Target, the HigA family addiction module antidote protein: MQSKSHSTTGKKSGAPKKLAPIHPGEILLEDYMKPLGLSAHRLGLDLHVPANRIAAIVRGERAITADTAMRLARYFSNTSAQFWLNGQVHYDLEVARDELTANIEREVHPRSVAS

Starting design, a 75-residue minibinder: MSKKEVLAKLEEVKETIEIMKNDPNIGSSPKVRLAQYLLQIIKPYAEKDKEIGELYEERYNALEDYIEMRKKLAQ

Backbone model:
Amino acid sequence: MQSKSHSTTGKKSGAPKKLAPIHPGEILLEDYMKPLGLSAHRLGLDLHVPANRIAAIVRGERAITADTAMRLARYFSNTSAQFWLNGQVHYDLEVARDELTANIEREVHPRSVAS
Amino acid sequence: MSKKEVLAKLEEVKETIEIMKNDPNIGSSPKVRLAQYLLQIIKPYAEKDKEIGELYEERYNALEDYIEMRKKLAQ
């Protein structure tokens, strides 16, 4: 039995307040490939792209390009190329913000237009 | 973020919800998590701008309705 009393008045334990960014490859894997029983090999054949590209995308190691987004949107016709690309842009910017912001702010200064 | 960028994110949330509603499969939660993530980013701006606030509330309620519907289907 923990020694802490039942009279604790705090909120739930401090779960992270901020949701993590989602790589669109996770959406592809979890919302499309798994429910439809599609392997990276089968999807690669159907999209006419290398299966290792699909595999890398679902692992979050490779970006969805415009070409791949258009193929995905045609294949999964309730989605759009913009949906896939927007997901990639959000992921890229959020990862970059976490990794690069301090360095960029140190090295790059806003352009001054005041005389 | 600029207001234009926030409004664009609100449109992405709307599209994500429409995709989920019309998806032939009930998938896992990554699209729900994406919509929630985008709304979390938007929320501070929704508190400061009336137009953004109205769209935020509309999208938030639409997502909550979808989540509730999904819970009933999972029974």

The site comprised a target loop from K18 to I22, a helical stretch carrying I27 and the acidic E26, E30 and D31, and a segment from N78 onward that presented F83, H90 and E94. The binder met it with its first two helices and the loop between them. All structures and effects on binding described here were inferred by computation, and none was observed experimentally. Each round made one edit to the running best and was judged against it.

Round 1 tested N22H in helix 1, where the asparagine only grazed target N78. The variant underperformed badly in silico. H22 held no stable contact and the binder adopted a different pose, a larger effect than the faint original contact could explain.

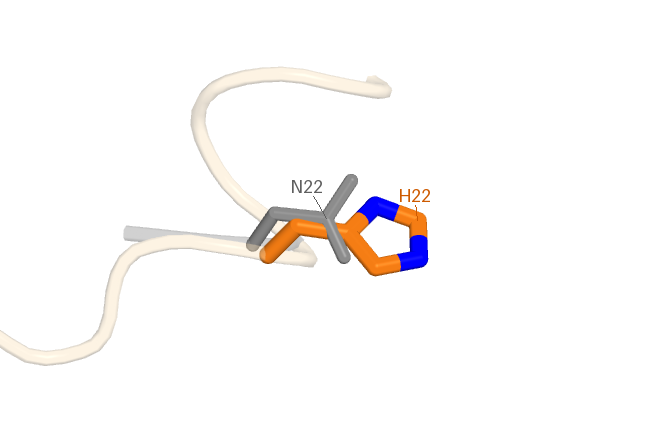
N22H is shown with the old binder laid onto the new pose, the old side chain gray and the new one orange, while target residues, blue in other close-ups, are too distant to appear. In every panel, a dashed line is a polar contact in that particular model; the text goes by what most predictions agree on, which may be fewer bonds.

Round 2 made D23A in the binder's loop, at an aspartate that brushed target D31, Y32 and N78. This edit was expected to hurt greatly. A23 and binder P24 settled against target Y32, but binder K31 lost its hydrogen bond to that tyrosine, and binder Q40 no longer packed against target L19. The new loop packing may have come at the expense of more useful interactions.

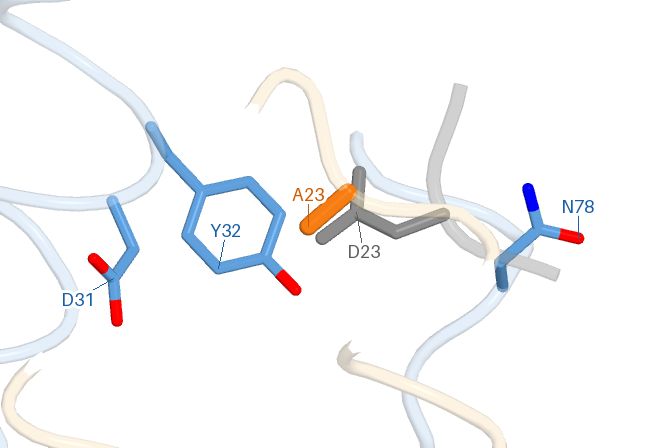
D23A is shown with target D31, Y32 and N78.

In round 3, L34D replaced a helix 2 leucine that rested on target I27. It underperformed by a wide margin in silico, and no reliable pose emerged. Burying a carboxylate against a hydrophobic patch probably carried a high desolvation cost.

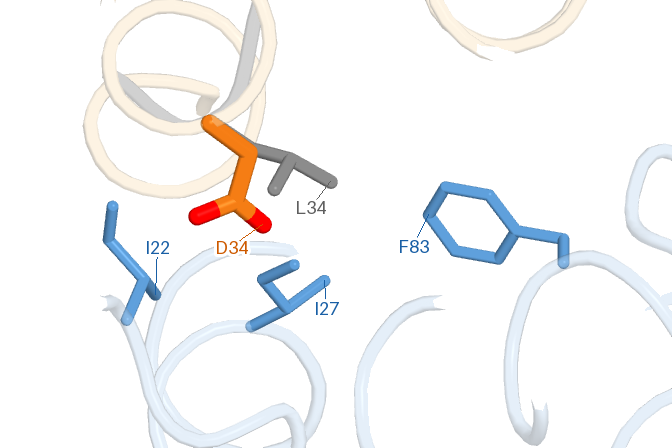
L34D is laid onto the earlier pose beside target I22, I27 and F83.

Round 4 returned to the asparagine at the fringe of target N78 with N22L. The edit was expected to hurt severely. As with histidine, the pose changed and the new residue found no lasting partner. Asparagine may have supported the turn out of helix 1, although the contacts did not establish this.

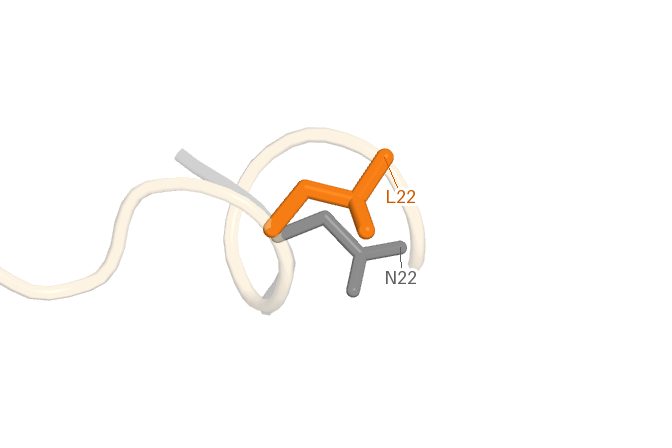
N22L is shown with the old binder laid onto the new pose and no target residue within range.

Round 5 tried L34M at the leucine lying against target I27. The variant underperformed in silico. Methionine reached target I27, D31, Y32 and F83, but in an altered pose, suggesting that the flexible chain gained its contacts within a poorer overall fit.

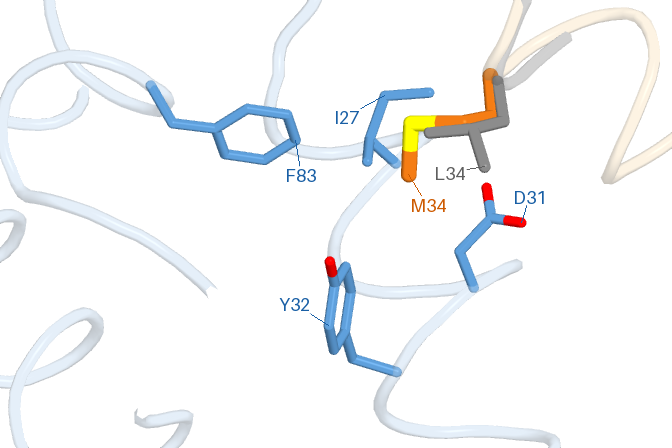
L34M is shown with target I27, D31, Y32 and F83, the old binder laid onto the new pose.

In round 6, E12D shortened a helix 1 glutamate that packed against target N86 and hydrogen-bonded to target H90. This was expected to hurt. D12 kept both interactions and added a hydrogen bond to N86, so the contacts alone did not account for the decline.

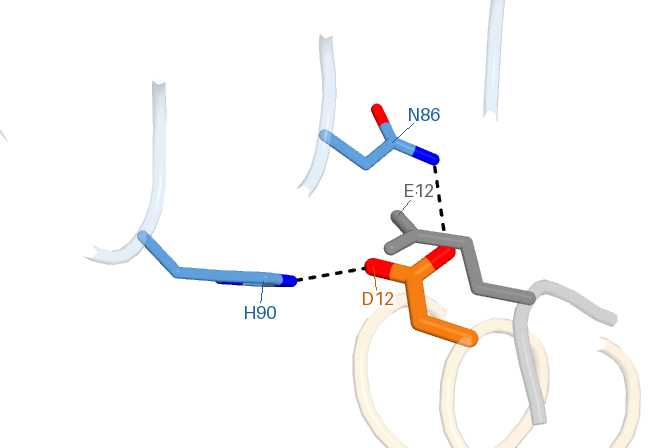
E12D appears beside target N86 and H90.

Round 7 introduced K31N in helix 2. The lysine lay against target I27, D31 and F83, formed a salt bridge and a backbone hydrogen bond with D31, and hydrogen-bonded to target Y32. In silico, the variant underperformed heavily. It could not be placed with confidence, probably because asparagine offered neither the charge nor the long aliphatic stem needed for this acidic and hydrophobic patch.

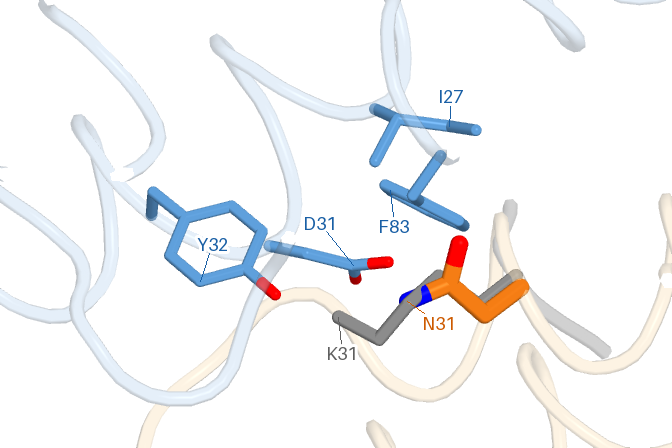
K31N is laid onto the earlier pose among target I27, D31, Y32 and F83.

Round 8 made D23R, reversing the charge of the loop residue that skimmed target D31, Y32 and N78. The edit was expected to hurt considerably. R23 leaned on target L36 instead. Since a small neutral residue and a large cationic one both fared poorly, aspartate may have helped to shape the loop.

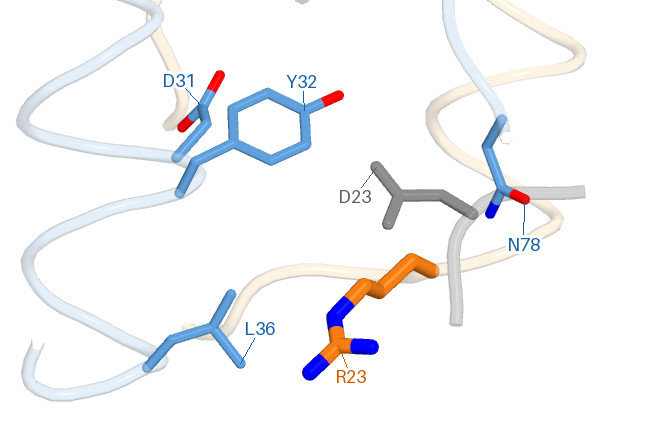
D23R is shown with target D31, Y32, L36 and N78.

In round 9, Y37I replaced a helix 2 tyrosine that covered target L19, A20, P21, I22 and E94 and hydrogen-bonded to E94. The variant strongly underperformed in silico and had no dependable pose. Isoleucine presumably could not span the target loop as the broad ring had, and it lacked the hydroxyl.

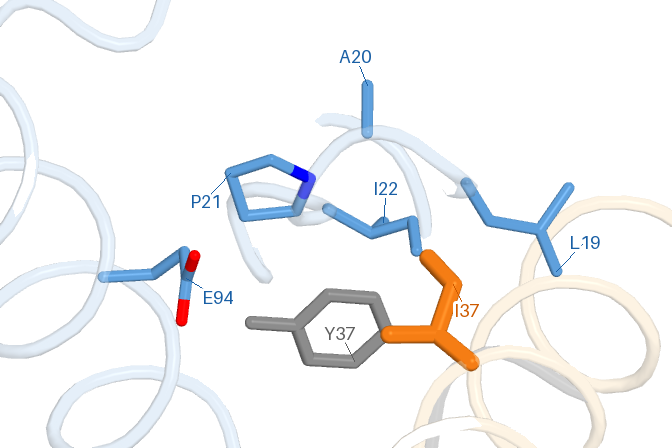
Y37I is laid onto the earlier pose near target L19 to I22 and E94.

Round 10 tested Y37P at the same tyrosine bridging the target loop and E94. This too was expected to hurt greatly. The binder's placement was again uncertain; besides removing the ring, proline probably disturbed the helix backbone.

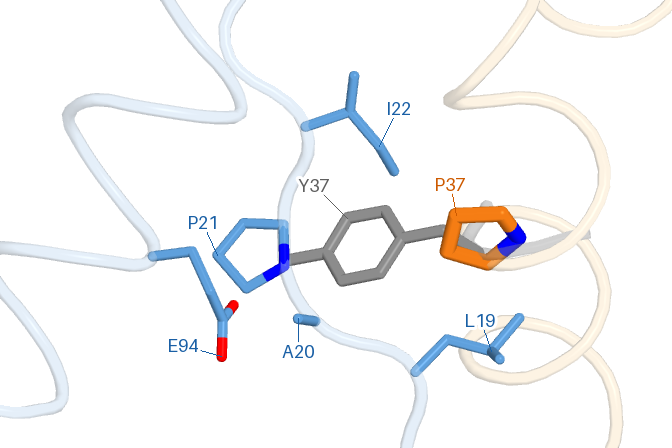
Y37P is overlaid on the earlier pose with target L19 to I22 and E94.

Round 11 made P30N near the start of helix 2, where proline nestled against target E26, I27, E30 and D31. It underperformed in silico. The pose shifted, and N30 made only a hydrogen bond to the backbone of target E30, apparently a poor exchange for the lost packing.

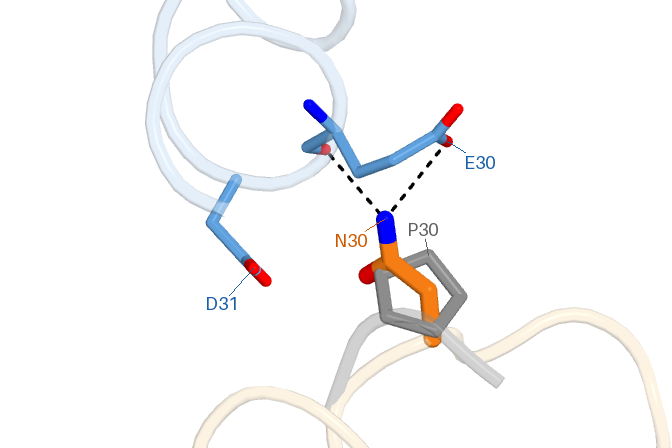
P30N is shown with target E30 and D31, the old binder laid onto the new pose.

In round 12, R33L replaced a helix 2 arginine that touched target I22 and formed a salt bridge with target E26. The edit was expected to hurt badly, and no trustworthy pose was found. The likeliest reason was that leucine could not pair with the acidic side chain.

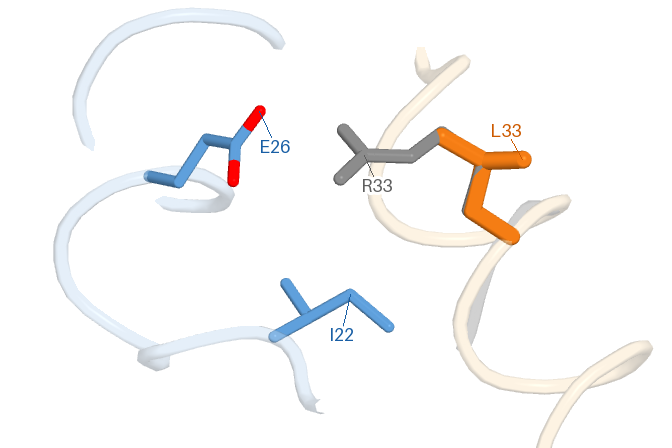
R33L is laid onto the earlier pose beside target I22 and E26.

Round 13 tried E12S at the glutamate contacting target N86 and H90. The variant outperformed the starting design in silico and became the running best. S12 kept the hydrogen bond to H90 and packed against it in place of N86. Binder K9 also gained a hydrogen bond to H90, while binder E5 formed a salt bridge with target R97 despite nearing the like-charged target E94. Given the result with aspartate, a small uncharged residue may have been what let helix 1 settle along this surface.

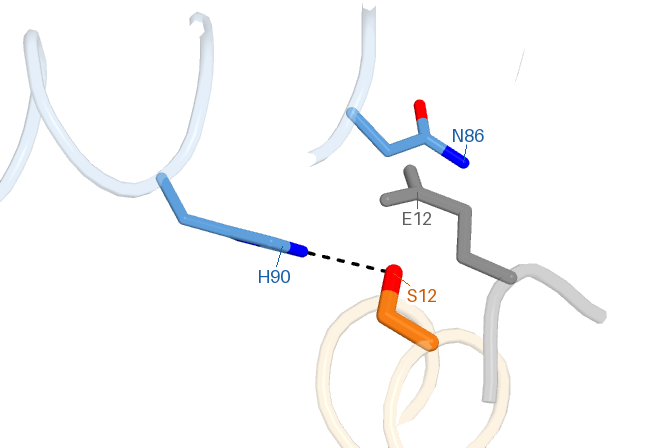
E12S appears with target N86 and H90.

Round 14 added Y56K to the E12S design, at a helix 3 tyrosine with no persistent target contact. In silico, it underperformed by a large margin. No pose could be assigned with confidence. Interface contacts offered no explanation, though the tyrosine may have stabilized the binder's own fold.

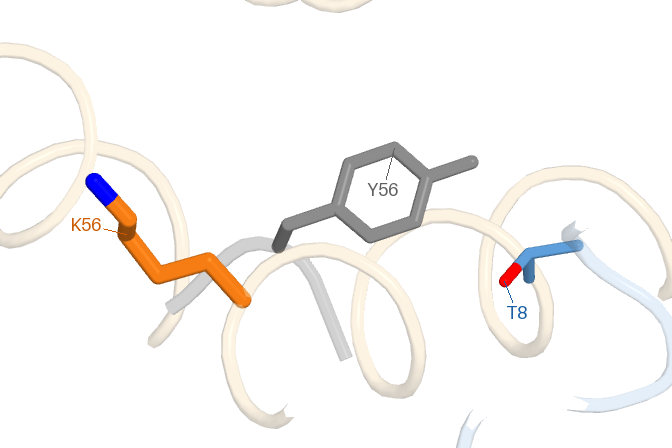
Y56K is laid onto the earlier pose near target T8.

Round 15 made P30A at the proline seated on target E26, I27, E30 and D31. This edit was expected to help and was carried forward with E12S. A30 retained packing against E26 and I27 and made a backbone hydrogen bond to D31. In the binder's loop, I26 reached target L36, and G27 formed a backbone-to-backbone hydrogen bond with target D31. Unlike proline, alanine has a backbone NH to donate, and its small methyl group probably preserved a fit that asparagine had not.

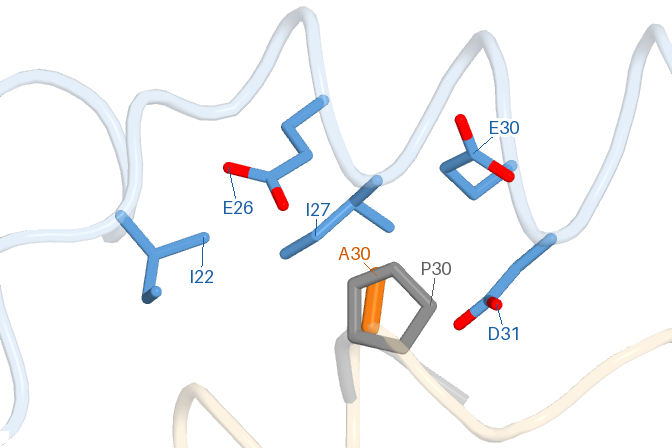
P30A is shown with target I22, E26, I27, E30 and D31.

In round 16, L34Y replaced the leucine, which by then touched target I22 as well as I27. The variant outperformed the running best in silico and took its place. Y34 kept both contacts and extended to target G87 and H90, although binder K9 lost its hydrogen bond to H90. The rigid ring plausibly filled space beside the glycine, without aspartate's charge or the change of pose seen with methionine.

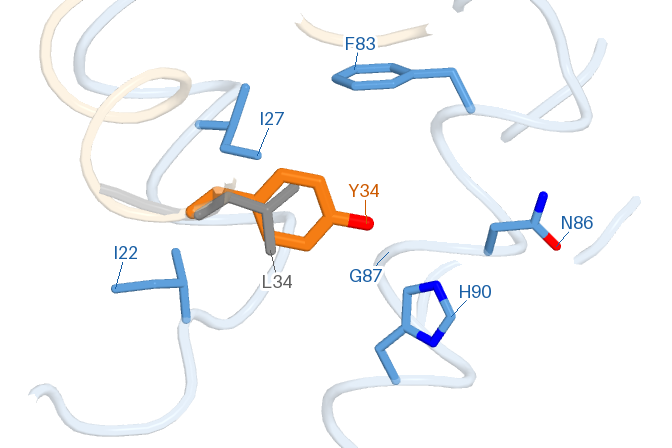
L34Y appears among target I22, I27, F83, N86, G87 and H90.

Round 17 tested L38P at a helix 2 leucine resting on target H90. The edit was expected to hurt severely. P38 made no steady contact, and packing was lost between binder K9 and target H90 and between binder I41 and target E94. New interactions of binder Y34 with target F83 and G87, and of binder Y37 with target E94, did not compensate. A mid-helix proline likely distorted helix 2 as well as removing the leucine's packing.

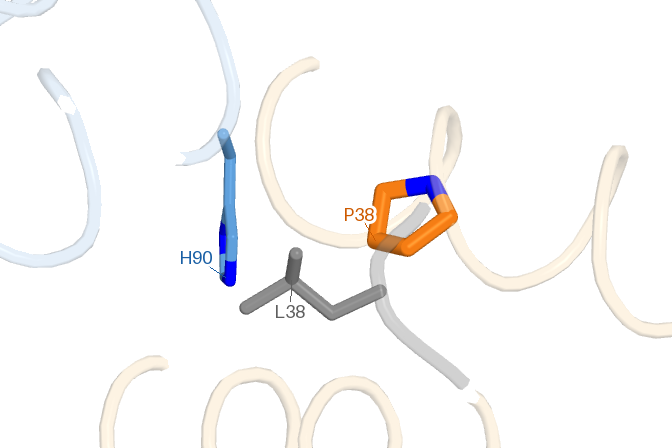
L38P is shown beside target H90.

The best design overall carried E12S, P30A and L34Y. It far outperformed the starting design in silico, and its interface was predicted with confidence.

Final design: MSKKEVLAKLESVKETIEIMKNDPNIGSSAKVRYAQYLLQIIKPYAEKDKEIGELYEERYNALEDYIEMRKKLAQ

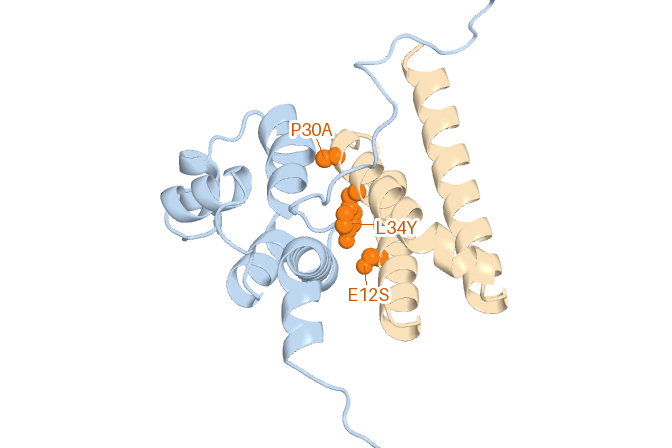
The final complex is shown with the target pale blue, the binder pale orange and the side chains that differ from the start as orange spheres.

Against this target, the predictions favored a binder anchored by helix 2. Long basic residues at binder positions 31 and 33 paired with target D31 and E26. Tyrosine at 34 spanned target I22, I27, G87 and H90, tyrosine at 37 covered the target loop around P21, and leucine at 38 rested on target H90. Small residues were preferred at two flanking binder positions: a neutral serine at 12 beside target H90, and an alanine at 30 whose backbone could bond to target D31.

The predictions disfavored acidic residues at binder positions 12 and 34, methionine at 34, asparagine at 30, loss of the basic side chains at 31 and 33 or the ring at 37, and proline in the middle of helix 2. They also favored retaining binder N22, D23 and Y56, where every replacement tried was expected to hurt greatly even though the originals had made little or no contact with the target.